The target is the sulfur carrier protein ThiS from Alphaproteobacteria.

Target sequence: MMAQLRVNGVEEEITARTVAELLGALGVDPAARFLAVAVNGTVVRRSEWLSRPLSPGDNVEIVRPFSGG

Starting binder sequence: SLRAIFEQLAAILRILIRAYRELGELSEEEVEELLERIERIREEGSPEGAELLRELLQEMIEEHPEPGPDDPEVRELVEFFDELMEEYREASQ

Modelled complex:
């Protein structure tokens, strides 16, 4: 199922049912350091990424290693 | 670029503020005030902006010595912030 999410302020149509799937869709190694995620203003801990569901309309903030200039 | 590093610093700080709230260190009103300070620093766009973000982080840590700084995910993000701050300083030479 494709979810329509806001990721870092930008609306995205992305196939991800959990935080872990979202990170994978963005090409992020979930084992890498310096990753953080908040959903609807609540921080989602690494231990919860595999189980934390995402719903259409969710607002997701992601911090990840700098990958482009 | 200095702008890209600055935006990462701001993003890390926003997540840290939310983490501190969830650890019970900050009230909702304090979170709103801190987020507004970040936005004002961003809008000013002064050469000192990144250092102002670092000062804000330092103030938060000093005012809330536990449990925030002992949280392993908080420590990782503070480390990331510090590494980006060093990169910012080097790029600004």
């Amino acid at each position: 199922m494709m979810a329509q999410l806001r990721v870092n302020g930008v609306e995205e149509e992305i196939t991800a049912r959990t935080v872990a799937e979202l990170l994978g869709a963005l090409g992020v190694d979930p084992a890498a350091r310096f990753l953080a995620v908040a959903v609807n203003g609540t921080v989602v801990r690494r231990s919860e990424w595999l189980s934390r569901p995402l719903s259409p309309g969710d607002n997701v903030e992601i911090v990840r290693p700098f990958s482009g200039g | 670029s200095l702008r890209a590093i600055f935006e990462q610093l701001a993003a890390i700080l926003r997540i840290l503020i939310r983490a501190y709230r969830e650890l019970g260190e900050l009230s909702e009103e304090e979170v709103e005030e801190l987020l507004e300070r970040i936005e004002r620093i961003r809008e000013e766009g002064s050469p000192e902006g990144a250092e102002l973000l670092r000062e804000l982080l330092q103030e938060m840590i000093e005012e809330h010595p536990e449990p925030g700084p002992d949280d392993p995910e908080v420590r990782e993000l503070v480390e990331f912030f510090d590494e980006l701050m060093e990169e910012y300083r080097e790029a600004s030479q």

All structures and effects described here are computed predictions rather than measurements, and real binding may differ.

Problem: After the substitution E87Q in the starting binder, does it bind the target more or less avidly?

Solution: Apparently neither; predicted binding looks unchanged. In helix 4 of the binder, E87 has no stable contact with the target, and Q87 only grazes target F66, so the charge here seems to matter little. The starting design remains the parent sequence, the best so far, on which each trial builds.

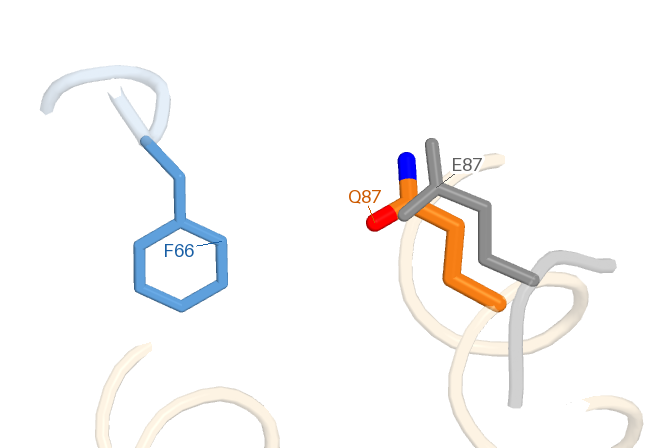
E87Q near target F66, with the old side chain in gray, the new one in orange and target residues in blue. Each close-up shows one of several predicted models, with close polar atoms joined by dashes; a bond that most other predictions lack is treated as absent in the text.

Problem: Classify the effect of E22Q+E59R on binding as increased, decreased or unchanged.

Solution: Increased, as predicted by the model. In helix 1, Q22 lies against target T42 and V43 and hydrogen-bonds to the V43 backbone, just as E22 does. Position 59, in helix 3, stays clear of the target, and binder R21 loses its hydrogen bond to the target G41 backbone. These contacts do not explain the gain, but both substitutions join the parent sequence.

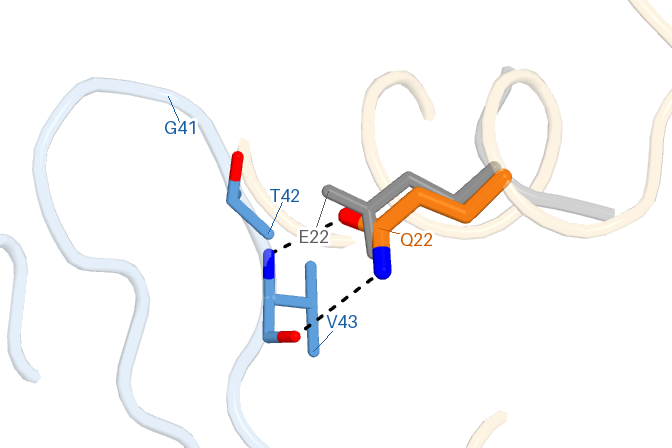
E22Q with target G41, T42 and V43.

Problem: Would swapping the parent sequence for the I12D+E73M variant improve our hit against the target?

Solution: No, a large predicted setback, with no reliable binding pose. In the parent, I12 of helix 1 rests on target V63, and E73 of helix 4 forms a salt bridge with target R45. The variant puts a charge at a hydrophobic contact and removes a charged partner, and this trial cannot separate the two effects.

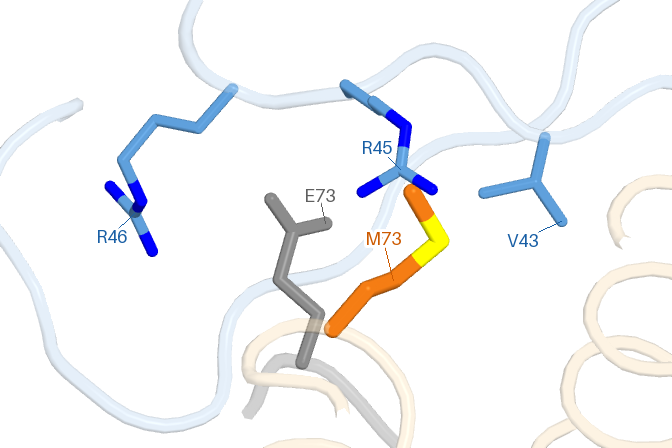
E73M with target V43, R45 and R46.

Problem: Judge the Q22Y+E76R variant: does binding drop?

Solution: Yes, predicted binding drops sharply, and the model cannot place the binder with confidence. In helix 4, the parent's E76 lies against target R33 and F34, hydrogen-bonds to the F34 backbone and pairs with target R46. An arginine may be repelled there, while a bulky tyrosine may disrupt the hydrogen bond from Q22 to target V43.

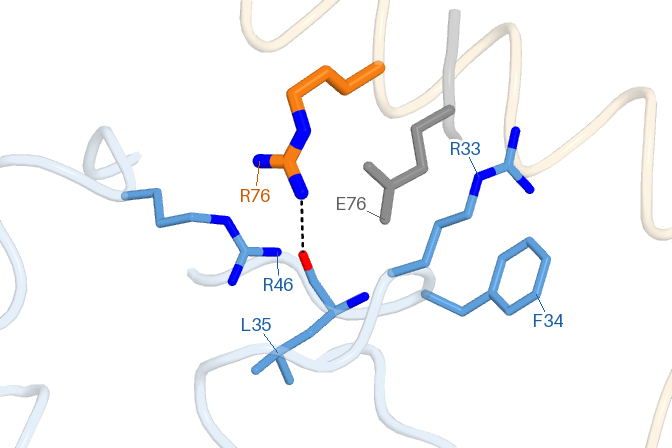
E76R with target R33, F34, L35 and R46.

Problem: After I15F, does the binder hold the target more or less avidly?

Solution: Less avidly, the prediction suggests. In helix 1, I15 touches target A38, whereas F15 spreads across A36, V37, A38, V43, E61 and V63. Binder R18 also loses its packing against target G41. The ring may be too large for this spot on the target's strands, displacing its neighbors even as it adds contacts.

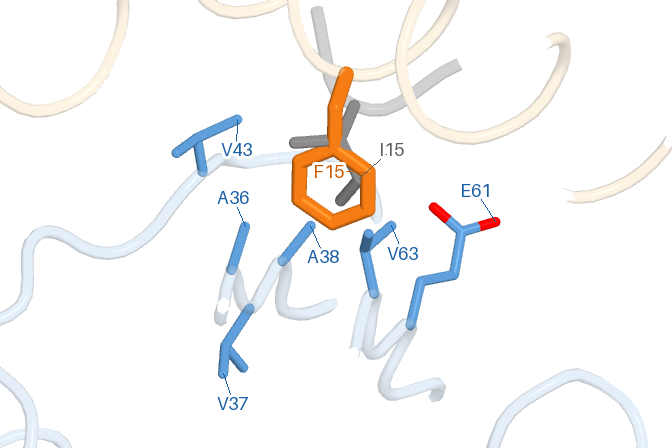
I15F with target A36, V37, A38, V43, E61 and V63.

Problem: Is binding increased, decreased or unchanged by A4W?

Solution: Decreased, according to the prediction. Near the start of helix 1, both A4 and W4 contact target F66, but binder Q8 loses its own contact with that ring. Tryptophan may simply crowd out a useful neighbor.

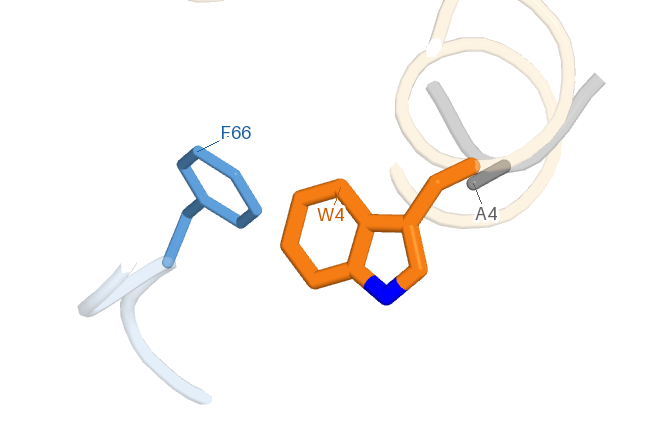
A4W with target F66.

Problem: Would replacing the parent sequence with Q22H+E79Y improve our hit?

Solution: No, the model predicts a severe setback and finds no dependable pose. In helix 4, the parent's E79 forms a salt bridge with target R33 and rests on F34; tyrosine cannot supply that charge. Histidine may also fail to reproduce the hydrogen bond from Q22 to target V43. Neither ring tried at position 22 comes alone, so the blame remains uncertain.

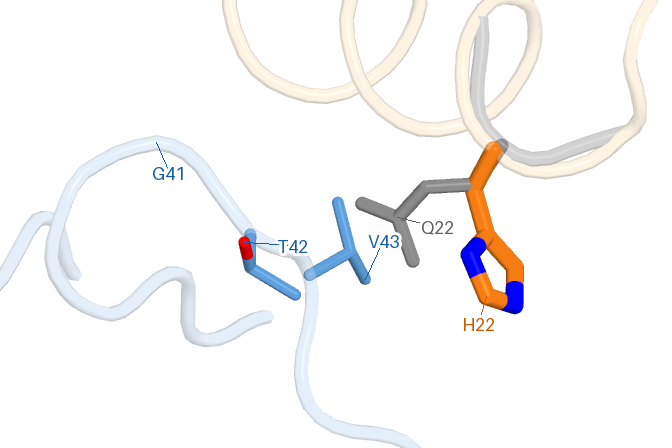
Q22H with target G41, T42 and V43, the variant laid onto the parent's pose.

Problem: Judge the I12S variant: does binding drop?

Solution: Yes, it drops in the prediction. I12 presses against target V63, which the small, polar S12 hardly reaches. Binder I15 picks up contacts with target A36 and V63, evidently without making up the loss. Together with the I12D variant, this suggests that position 12 needs a hydrophobic side chain.

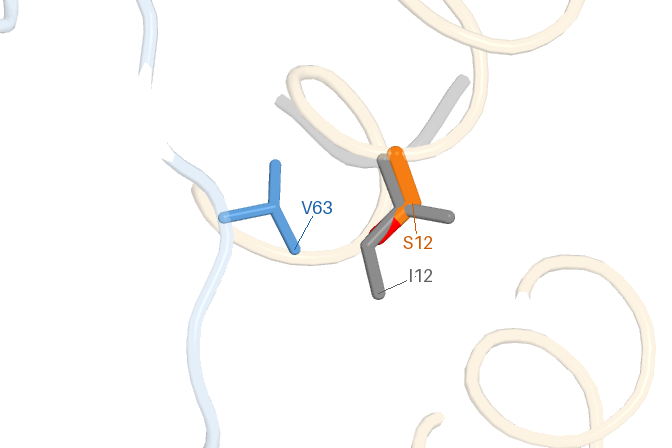
I12S with target V63.

Problem: After R18Y, does the binder bind more or less avidly?

Solution: More avidly, it seems from the model. In helix 1, R18 touches target G41 and forms a salt bridge with target E61. Y18 lies against A38, G41 and E61 and hydrogen-bonds to E61, while binder R14 takes over the salt bridge. The ring probably suits the flat surface left by small residues, and E61 still has a charged partner. Binder I15 shifts from target A38 to A36 and V63, and binder E76 loses its salt bridge with target R46. R18Y enters the parent sequence.

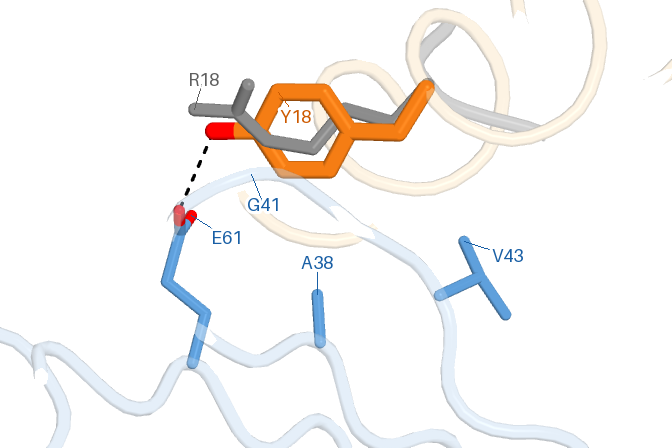
R18Y with target A38, G41, V43 and E61.

Problem: Classify the effect of I15F+F80L on binding as increased, decreased or unchanged.

Solution: Greatly decreased, the model predicts. F15 again spreads over the target's strands. In helix 4, F80 contacts target F34, R64 and P65, but L80 keeps only F34. Binder L77 and E83 also lose their contacts with target A36 and F34, respectively. Helix 4 appears to loosen, through extra bulk at position 15, less bulk at position 80, or both.

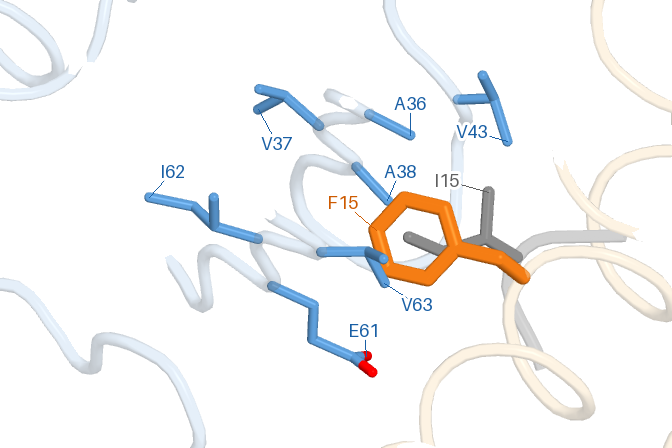
I15F with target A36, V37, A38, V43, E61, I62 and V63.

Problem: Would swapping the parent sequence for A11G+E83M improve our hit?

Solution: Yes, a predicted improvement. Position 11, in helix 1, only brushes target V63 before and after. In helix 4, M83 rests on target F34, as E83 does. A flexible, nonpolar methionine plausibly suits that aromatic ring better than a carboxylate, though neither substitution is tested alone. Both pass into the parent sequence.

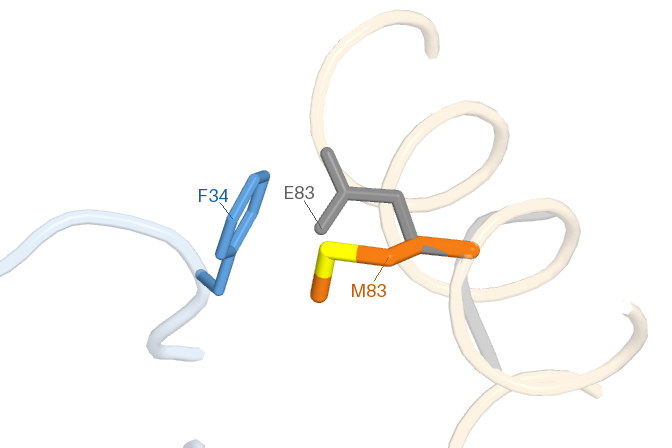
E83M with target F34.

Problem: Judge the E73L variant: does binding drop?

Solution: No, predicted binding holds steady. L73 gives up the salt bridge with target R45 but still lies against that residue, and binder I15 trades target V63 for A38. The salt bridge seems dispensable, which hints that I12D is the more damaging half of I12D+E73M. The parent sequence keeps E73.

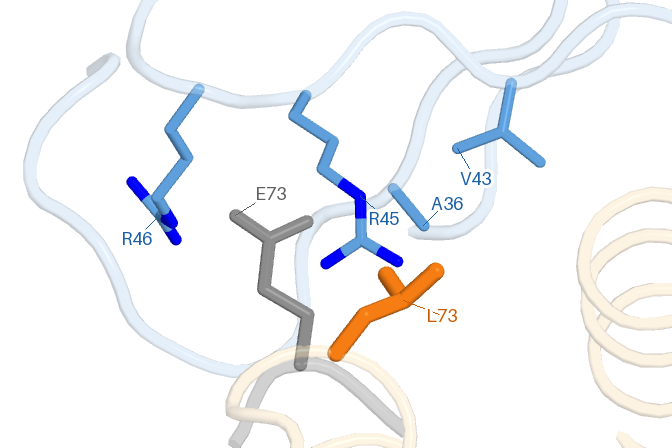
E73L with target A36, V43, R45 and R46.

Problem: With I15F in the current parent sequence, does the binder bind more or less avidly?

Solution: Far less avidly, by the prediction. F15 keeps the contacts of I15 with target A36 and V63 and adds V37, A38 and V43. Wider contact again brings no benefit, probably because the ring disturbs the fit between the surfaces.

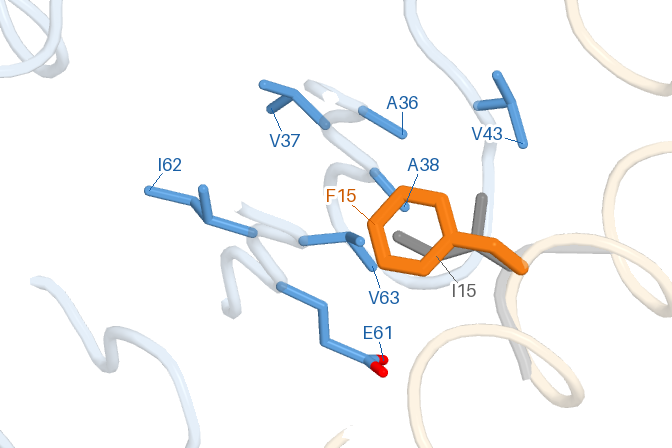
I15F with target A36, V37, A38, V43, E61, I62 and V63.

Problem: Does I15F+E87Q leave binding increased, decreased or unchanged?

Solution: Sharply decreased in the model. F15 touches the same target residues as in the previous trial, and Q87 loses the faint contact that E87 now makes with target F66. Since E87Q alone is neutral earlier on and I15F alone is harmful, the phenylalanine is the likely cause.

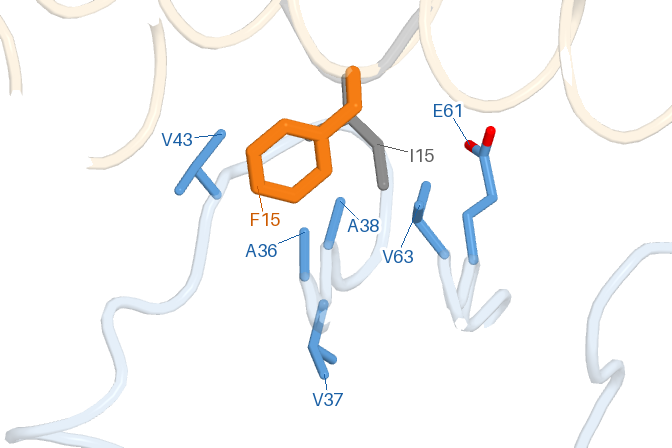
I15F with target A36, V37, A38, V43, E61 and V63.

Problem: Would exchanging the parent sequence for I12A+I15F improve our hit?

Solution: No, a major setback is predicted. A12 scarcely reaches target V63, F15 extends as far as target E61 and I62, and binder L77 loses target A36. Shrinking a neighbor does not rescue the phenylalanine, and it sacrifices the packing that I12 provides.

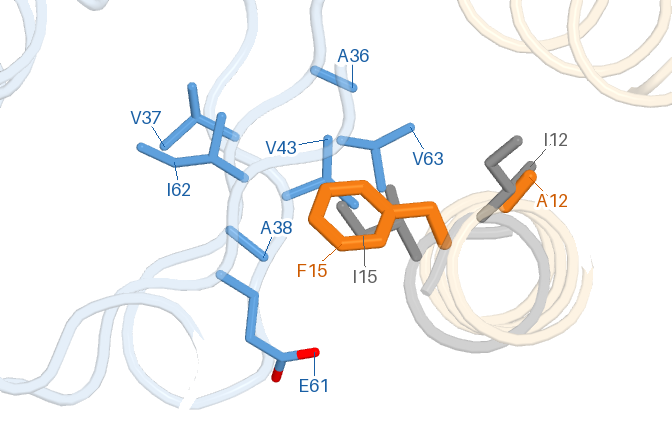
I12A+I15F with target A36, V37, A38, V43, E61, I62 and V63.

Problem: Judge the R21M+E76A variant: does binding drop?

Solution: Yes, predicted binding falls steeply. In this parent, R21 of helix 1 hydrogen-bonds to the target G41 backbone, and E76 to the target F34 backbone. M21 and A76 lose these bonds and only skim those residues. Packing against target R33 disappears, as does that of binder E73 against target R45. The polar anchors probably matter, although their separate contributions are unknown.

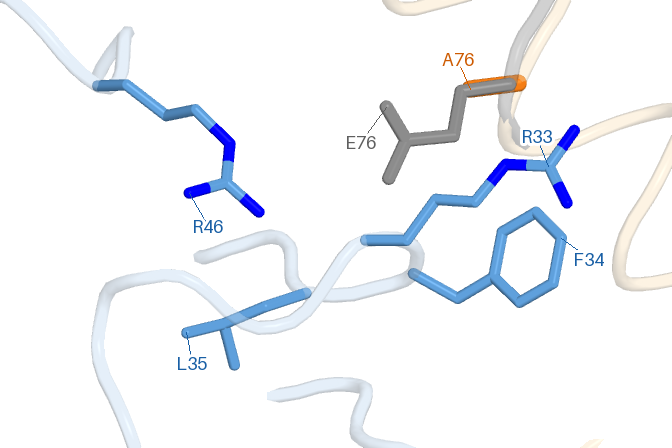
E76A with target R33, F34, L35 and R46.

The best design overall carries A11G+R18Y+E22Q+E59R+E83M. It is predicted to bind far better than the starting design, with a confidently modelled interface.

Final binder sequence: SLRAIFEQLAGILRILIYAYRQLGELSEEEVEELLERIERIREEGSPEGAELLRELLQRMIEEHPEPGPDDPEVRELVEFFDMLMEEYREASQ

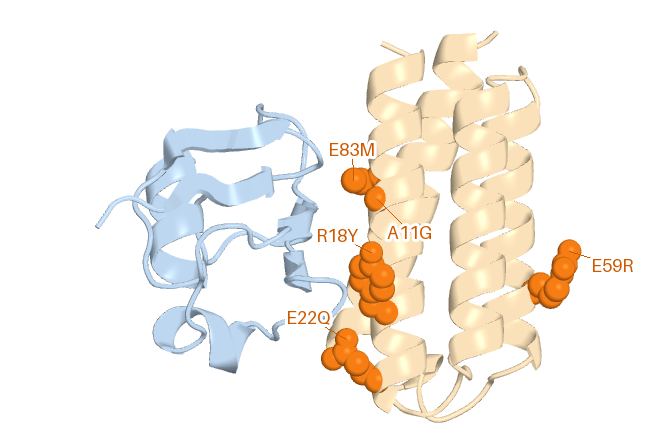
The final complex, with the target in pale blue, the binder in pale orange and side chains that differ from the start as orange spheres.

The predictions favor a binder that covers the target's hydrophobic surface with closely fitting side chains from helices 1 and 4. Binder I12 and I15 cover target V63, with I15 and L77 on target A36. The aromatic F80 spans target F34, V63, R64 and P65, and M83 lies beside F34. At position 18, tyrosine is favored for covering target A38 and G41 while hydrogen-bonding to E61.

Around this core, the favored design has polar side chains that reach the target's backbone: binder Q8 to R64, R21 to G41, Q22 to V43 and E76 to F34. Binder R14 pairs with target E61, while binder E79 meets target R33, and D71 and E73 meet target R45. Positions 73 and 87 tolerate losing their charge.

The predictions argue against phenylalanine at binder position 15, tryptophan at 4, and small or charged residues at 12. On the evidence of paired substitutions only, they also discourage rings at 22, leucine at 80, and replacing R21, E76 or E79. On this target, a side chain that fits appears to be worth more than one that touches more residues.